# Shaping a minibinder interface on GroES

## The starting design

The starting design is a helical minibinder of 94 residues, set against the co-chaperonin GroES. All the structures and binding outcomes described here are computational predictions, not measurements.

Target sequence: MAKVNIKPLEDKILVQANEAETTTASGLVIPDTAKEKPQEGTVVAVGPGRWDDDGAKRIPLDVSEGDTVIYSKYGGTEIKYNGEEYLILSARDVLAVVSK

Starting binder sequence: SEAEADALFRRMVRNFAKYVAGLNRRGSATNDEQFVIFMLLRHIVKNAGTPRQKRRARRAIRAARRLYRRYAKKDGLDPGWLPVFEALLAEVSQ

The two are predicted to dock like this:
């Protein structure tokens, strides 16, 4: 993973989109009827987690750097860094973890 | 190592099962969520190398197919998802 000098705050994560396959191995094209088409990406950086209700302790995120995640991009903020495009998301926009 | 690869495979299957269980608890499904299911299954199928892993992959695909059939009429799921799940089953059974 290339070094990125972006430190997400609170429950934010930095994700770089992967090219997603939209066909089966036999070449069957999957339906394209998703309204908020989910995306796949690699977690590049994770925030420290938001504080609990008492402000005593960070609630750590369930995702880690290097994880492949499926996410909704519509809540995220796109950024460019060193010629590469990234997305800053809240952890709640992560729909599923594929596992690393 | 084979042990590390198997642990990763089992984690993928576990994450898939948690996702499906969540949809079943809610009692509904959307086409966006069928897309998520497909994406998770692609990783499972791609990483199913041993006969045991292939059996687990088929079980996962059949669970996705059952969920699709359960909600397809009620929630207006695209009929094109069913052939996708059948294609994944054929792929892993080779």
């Amino acid at each position: 993973m290339a070094k990125v000098n972006i430190k997400p705050l609170e429950d934010k994560i930095l994700v770089q989109a992967n090219e997603a396959e939209t066909t089966t191995a036999s070449g069957l094209v999957i339906p394209d009827t998703a309204k908020e088409k989910p995306q796949e990406g690699t977690v590049v950086a994770v925030g420290p987690g938001r504080w609990d209700d008492d402000g005593a302790k960070r609630i750590p995120l369930d995702v880690s750097e290097g994880d492949t995640v499926i996410y909704s991009k519509y809540g995220g903020t796109e950024i460019k860094y060193n010629g590469e495009e990234y997305l800053i998301l809240s952890a709640r926009d992560v729909l599923a973890v594929v596992s690393k | 190592s084979e042990a590390e690869a198997d642990a990763l495979f089992r984690r993928m299957v576990r994450n898939f099962a948690k996702y499906v269980a969540g949809l079943n608890r809610r009692g509904s499904a959307t086409n966006d969520e069928q897309f998520v299911i497909f994406m998770l299954l692609r990783h499972i199928v791609k990483n199913a190398g041993t006969p045991r892993q292939k059996r687990r992959a088929r079980r996962a695909i059949r669970a996705a197919r059952r969920l699709y059939r359960r909600y397809a009429k009620k929630d207006g799921l695209d009929p094109g998802w069913l052939p996708v799940f059948e294609a994944l089953l054929a792929e892993v059974s080779q």

The binder covers a patch of strands and an adjoining loop. From its helix 2, V36, M39 and L40 gather around the target's I70, while H43 hydrogen-bonds to the target's E40 and R42 forms a salt bridge with the target's E21. Helix 1 follows the end of the target chain, from V97 to K100. The binder's F35, F38, W81 and V84 surround the target's loop residue I30.

Each trial changes the best design so far, called the template, and is judged against it.

## Helix 2 and its neighbours

Trial 1 combines F38L and M39Y, and the binder bearing them is predicted to bind less strongly. The binder's F38 lies against the target's I30, whereas leucine meets T24 instead. The binder's M39 spans the target's P38, Q39, E40 and I70. Tyrosine keeps P38 and I70, reaches T24 and hydrogen-bonds to the P38 backbone, but leaves Q39 and E40. The new contacts apparently do not repay the old, though either change could be responsible.

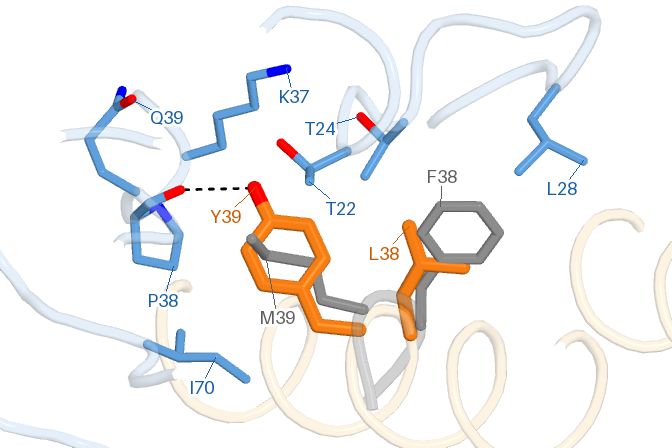
F38L and M39Y near the target's T24, P38, Q39 and I70, with old side chains in gray, new ones in orange and target residues in blue. Each close-up shows one of several predicted models, with close polar atoms joined by dashes; some don't hold up in repeat predictions, and the text doesn't count them.

In trial 2, N31D and I37A are expected to weaken binding greatly. Binder position 31 touches the target's T33 as either residue, and position 37 has no lasting target contact before or after. The binder's D32 loses its hold on the target's A34 to E36. The added negative charge may be unwelcome, or alanine may support the binder's fold less well, but the contacts do not settle the cause.

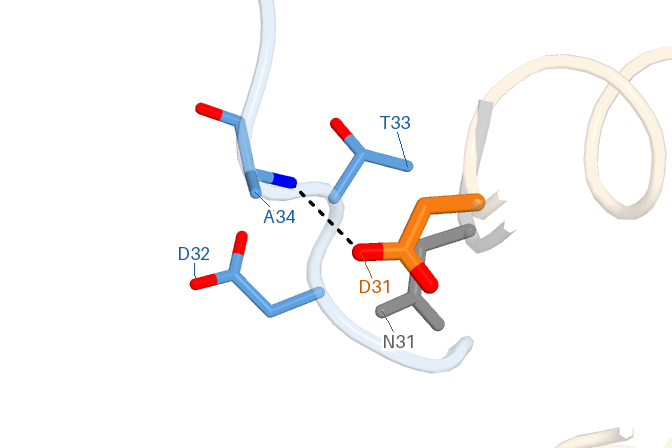
N31D beside the target's D32, T33 and A34.

Trial 3 evaluates V36M with D78W, and this binder is predicted to bind far more weakly than the template. In the template, the binder's V36 fits against the target's P38 and I70, and its D78 touches the target's P31 and hydrogen-bonds to T33. The variant cannot be placed reliably, so its contacts are unknown. Both replacements are larger, making crowding plausible, and tryptophan also gives up aspartate's hydrogen-bonding oxygens.

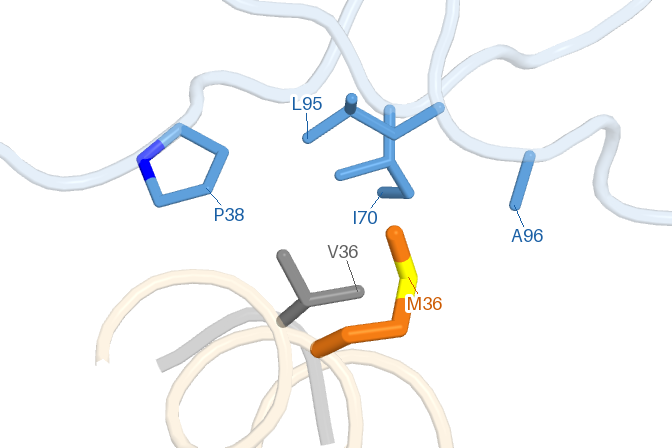
V36M among the target's P38, I70, L95 and A96.

Trial 4 pairs H43I with A87S, which together sharply reduce the computed affinity. Again no trustworthy arrangement of the complex emerges. The binder's H43 normally lies against the target's E40 and V98 and hydrogen-bonds to E40, a bond that an isoleucine side chain cannot make. Serine puts a hydroxyl where the binder's A87 meets the target's T24. Either could disturb the fit.

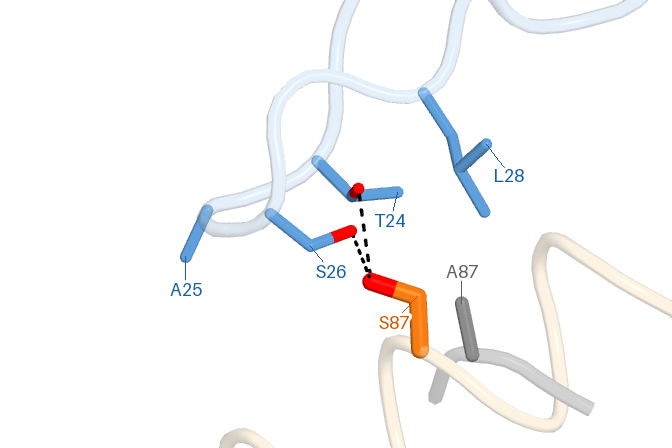
A87S near the target's T24, A25, S26 and L28.

## Helix 1 and the middle of helix 2

For trial 5, the model suggests that L8R and P83A leave affinity higher than before. The binder's L8 rests against the target's S99 and K100, while arginine hydrogen-bonds to the backbone of K100. The binder's N15 also gains a bond to the target's V98 backbone. A long hydrogen-bond donor plausibly suits this chain end. Binder position 83 only grazes the target's L28 either way, but replacing proline may steady helix 4, so the credit cannot be assigned.

The binder's D32 loses the same contacts as in trial 2, which suggests that their loss alone does not explain that result. Both L8R and P83A enter the template.

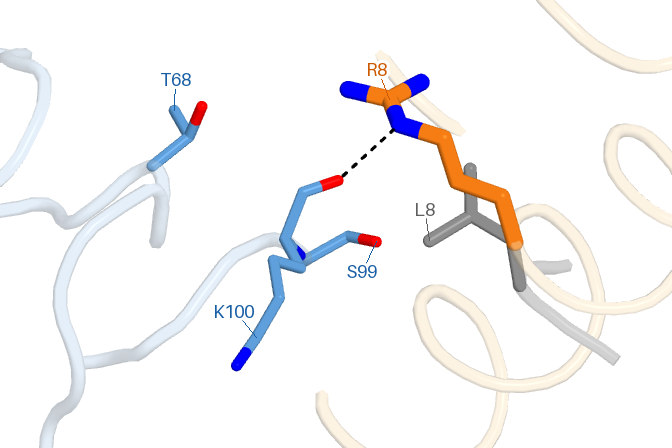
L8R beside the target's T68, S99 and K100.

In trial 6, predicted binding after R42K and E91N is worse than that of the template. The binder's R42 forms a salt bridge with the target's E21, but lysine, despite having the same charge, scarcely reaches it. Asparagine at binder position 91 largely loses glutamate's contact with the target's A25, and the binder's A87 parts from the target's T24. A general loosening along this stretch of loop may matter more than any one lost contact.

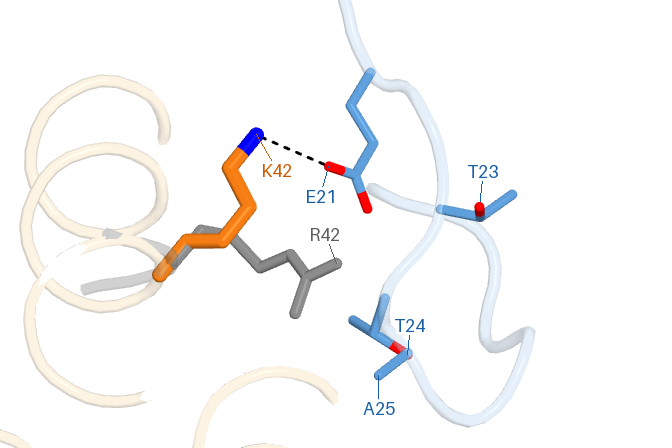
R42K near the target's E21, T23, T24 and A25.

Trial 7 introduces R8N and M39Y, and the resulting binder is predicted to bind much less strongly. Asparagine hydrogen-bonds to the target's S99 in place of arginine's bond to the K100 backbone. Tyrosine touches the target's P38, Q39 and I70 and bonds to the P38 backbone, but, as in trial 1, it misses E40. The repetition suggests that a rigid ring follows this surface less well than methionine, although the change in helix 1 may contribute.

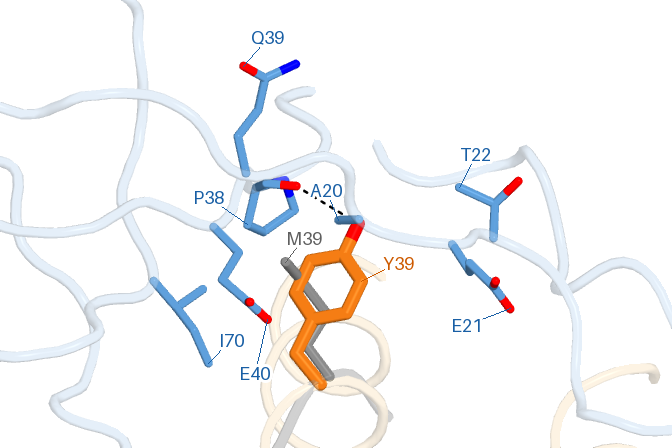
M39Y among the target's P38, Q39, E40 and I70.

In trial 8, R42P alone is expected to weaken binding severely. Arginine's pairing with the target's E21 is no longer possible, and the model finds no dependable placement for the binder. Proline lacks the backbone hydrogen that a helix needs for its internal bonding. The likely problem is therefore distortion of helix 2, which carries much of the interface.

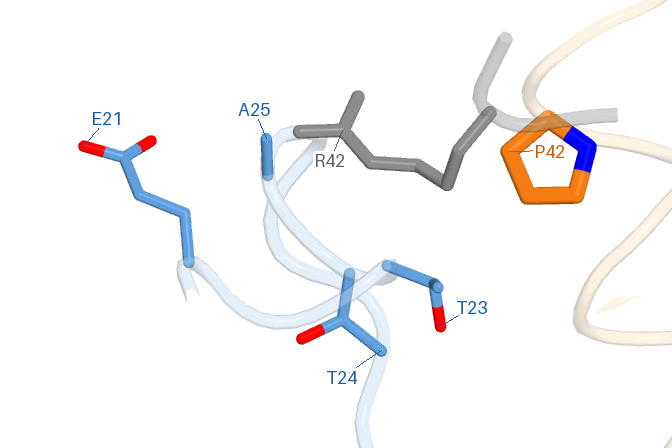
R42P near the target's E21, T23, T24 and A25.

Trial 9 evaluates F38M alone, giving a binder predicted to bind more weakly than the template. Methionine still touches the target's I30, as phenylalanine does. However, the binder's V84 shifts from the target's I30 to L28, and its A87 loses the target's T24. The broad ring may help seat the target's loop against helix 4 in a way that a slimmer side chain cannot, a reading also consistent with the leucine in trial 1.

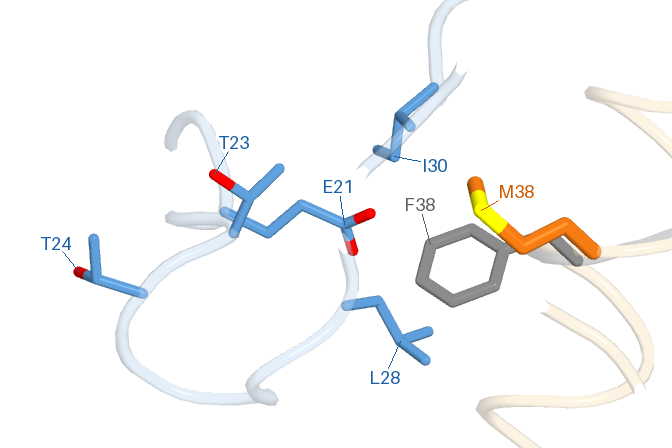
F38M near the target's T24, L28 and I30.

## Along the target's loop

In trial 10, D32K alone enhances the computed affinity. The template's D32 only brushes the target's T33, A34, E36 and P38. Lysine lies against P38 and hydrogen-bonds to the target's S72, while the binder's F35 gains contact with the target's T33. Greater reach probably helps, as may a positive charge in place of a negative one near the target's E36. D32K joins the template.

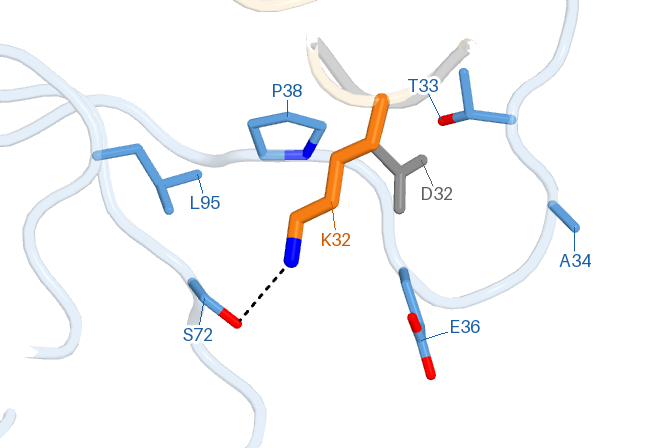
D32K among the target's T33, E36, P38 and S72.

The model suggests that F35M and E91A, in trial 11, leave affinity about where it is. Methionine keeps phenylalanine's contacts with the target's I30, T33 and P38, but not K37. Alanine loses glutamate's contact with the target's A25, and the binder's K32 no longer bonds to the target's S72. Unless opposing effects cancel, neither a ring at binder position 35 nor glutamate at 91 seems essential. The template is retained.

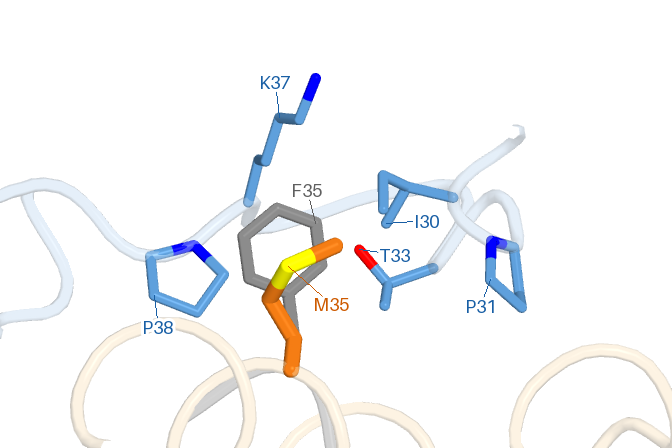
F35M beside the target's I30, T33, K37 and P38.

In trial 12, predicted binding after R11K and M39D is far worse than that of the template. The binder's R11 has only glancing contact with the target's V98 and K100, and lysine makes no persistent contact. At binder position 39, aspartate keeps only I70 of methionine's close contacts and brings a negative charge near the target's E40. Repulsion and lost nonpolar coverage are the likelier causes, though the changes are not separated. A new salt bridge from the binder's R42 to the target's E40 does not rescue the design.

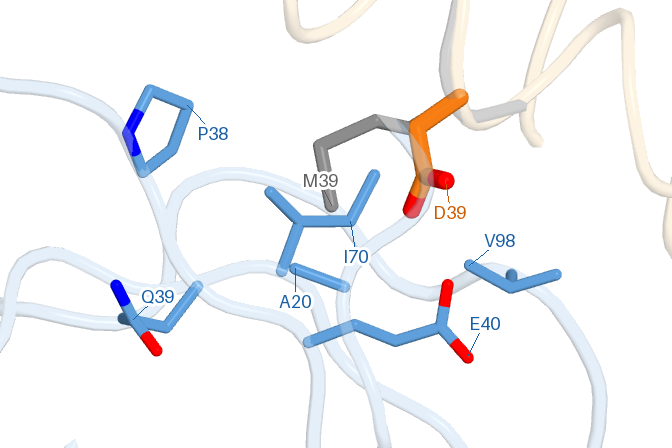
M39D among the target's P38, Q39, E40 and I70.

Trial 13 brings F35Y and R42Q, and the binder bearing them is predicted to bind with essentially unchanged strength. Tyrosine preserves phenylalanine's contacts with the target's I30, T33, K37 and P38. Glutamine trades arginine's salt bridge with the target's E21 for a hydrogen bond to the T23 backbone. The salt bridge thus appears replaceable, which cautions against blaming it alone for trial 6. Neither change is kept.

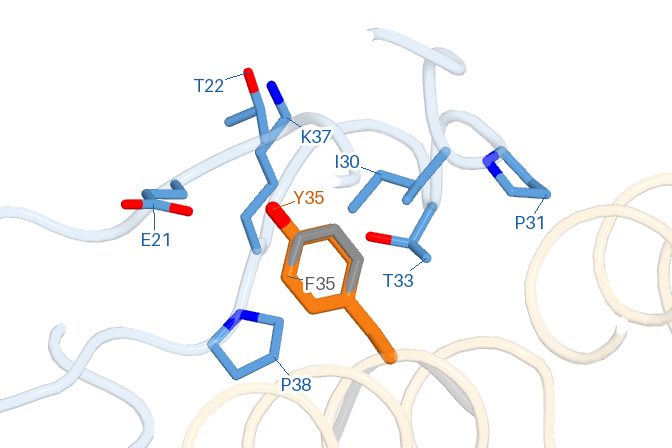
F35Y beside the target's I30, T33, K37 and P38.

In trial 14, A83V is expected to leave binding much as it is. Alanine skims the target's L28, and valine finds no stable partner. Elsewhere, the binder's R42 gains contact with the target's T24 and its K32 loses the bond to the target's S72. Position 83 seems too peripheral for a little extra bulk to help, and alanine stays.

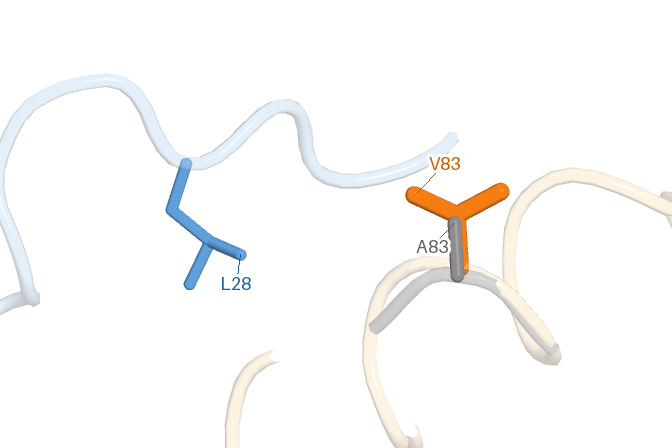
A83V near the target's L28.

Trial 15 evaluates R42N with W81Y, and this binder is predicted to bind about as strongly as the template. Asparagine replaces the salt bridge to the target's E21 with a hydrogen bond. Tyrosine covers the target's I30 and P31 as tryptophan does and adds a bond to the P31 backbone, while the binder's K32 again releases the target's S72. Each replacement seems to preserve its position's basic role, and the template stands.

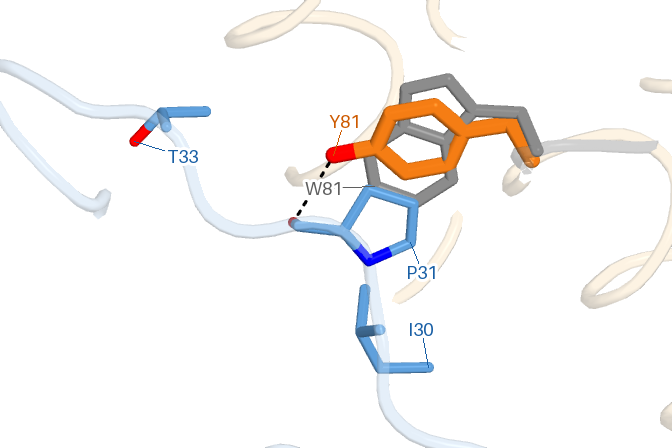
W81Y beside the target's I30, P31 and T33.

Trial 16 joins Y19F and F35H, which together raise the computed affinity. Binder position 19 touches the target's A96 with either ring, and removing the hydroxyl may suit that nonpolar neighbour. Histidine at 35 gives up the target's K37 but keeps I30, T33 and P38 and adds a hydrogen bond to T33. The binder's R42 also gains a bond to the target's T23 backbone. A ring that both covers the loop and bonds to it is a plausible advantage, but neither change is tested alone. Both pass into the template.

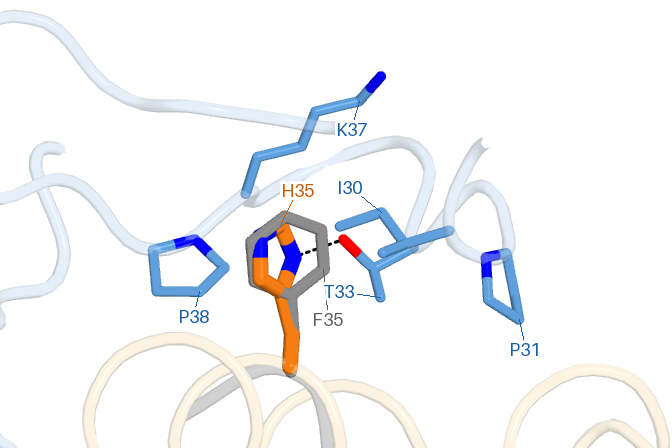
F35H beside the target's I30, T33, K37 and P38.

## Against the target's strands

For trial 17, the model suggests that F38M and M39I leave affinity lower than before. Methionine at binder position 38 retains the target's I30. Isoleucine at 39 keeps the target's P38, E40 and I70 but loses Q39. Contacts also lapse between the binder's M12, R42 and K46 and the target's V98, T23 and E21, respectively. Since F38M alone is unfavorable in trial 9, it may account for the decline, leaving isoleucine's own effect uncertain.

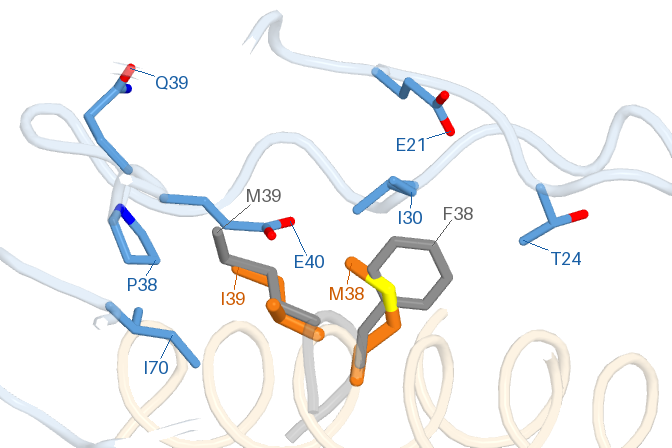
F38M and M39I near the target's I30, P38, Q39, E40 and I70.

In trial 18, predicted binding after L40N and A87L is far worse than that of the template. The binder's L40 normally sits among the target's I70, A96 and V98, and its A87 meets the target's T24. The variant's position is too uncertain to read contacts from. A polar amide is probably a poor match for that nonpolar patch, and leucine at 87 may crowd the loop.

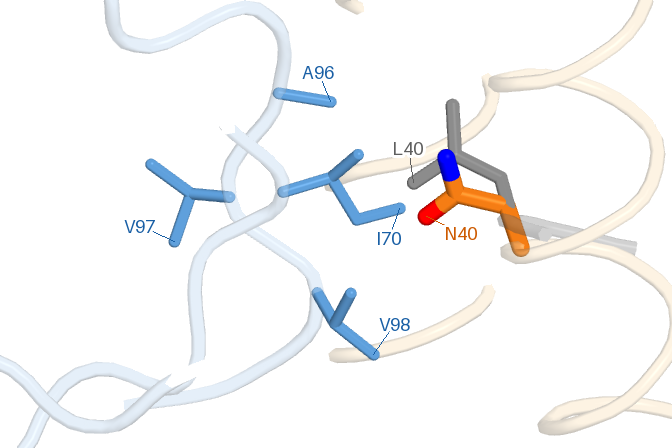
L40N among the target's I70, A96, V97 and V98.

Trial 19 makes the single change H43F, and the binder is predicted to bind less strongly. Phenylalanine keeps histidine's contacts with the target's E40 and V98 and adds T68, but cannot hydrogen-bond to E40. The binder's R8 also loses its bond to the target's K100, and its K46 loses the salt bridge to the target's E21. Together with the isoleucine in trial 4, this suggests that nonpolar contact cannot replace a polar partner for the target's E40.

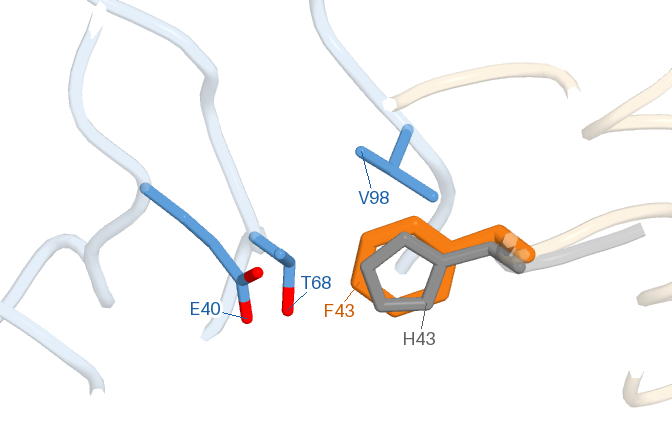
H43F beside the target's E40, T68 and V98.

## The resulting complex

The best design is the template from trial 16, carrying L8R, Y19F, D32K, F35H and P83A. It is predicted to bind far better than the starting design, and its interface is modelled with confidence. In this complex the binder's K32 both hydrogen-bonds to the target's S72 and forms a salt bridge with the target's E36.

Final binder sequence: SEAEADARFRRMVRNFAKFVAGLNRRGSATNKEQHVIFMLLRHIVKNAGTPRQKRRARRAIRAARRLYRRYAKKDGLDPGWLAVFEALLAEVSQ

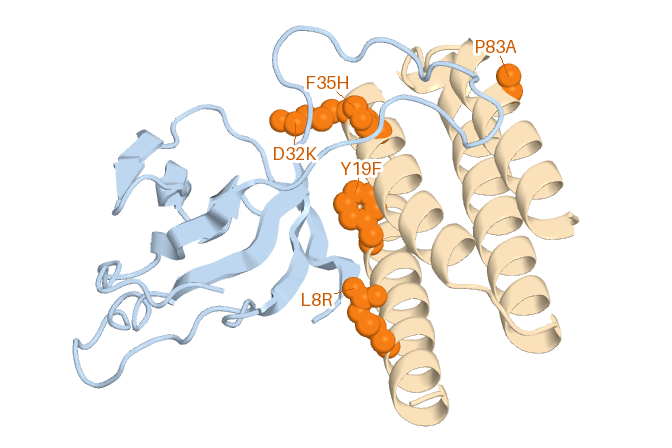
The whole final complex, with the target in pale blue, the binder in pale orange and the side chains that differ from the start as orange spheres.

## What GroES wants from a binder

The predictions favor a nonpolar centre on helix 2, with the binder's V36, M39 and L40 covering the target's P38, I70, A96 and V98, although the evidence for these positions comes from paired changes. Single changes give clearer support to phenylalanine at binder position 38 against the target's I30, histidine at 43 bonding to the target's E40, and lysine at 32 near the target's E36 and S72.

Around that centre, the favored design offers hydrogen bonds from R8 and N15 to the target's terminal backbone, and from H35 to the target's T33. It places F19 against the target's A96, an aromatic ring at 81 over the target's I30 and P31, and a small alanine at 87. Binder positions 35, 83 and 91 allow some variety, and 42 appears to accept glutamine or asparagine as well as arginine.

The predictions argue against proline within helix 2, a slimmer side chain at binder position 38 and a purely nonpolar one at 43. More tentatively, they disfavor tyrosine or a negative charge at 39, a polar residue at 40, and extra bulk at 36, 78 or 87.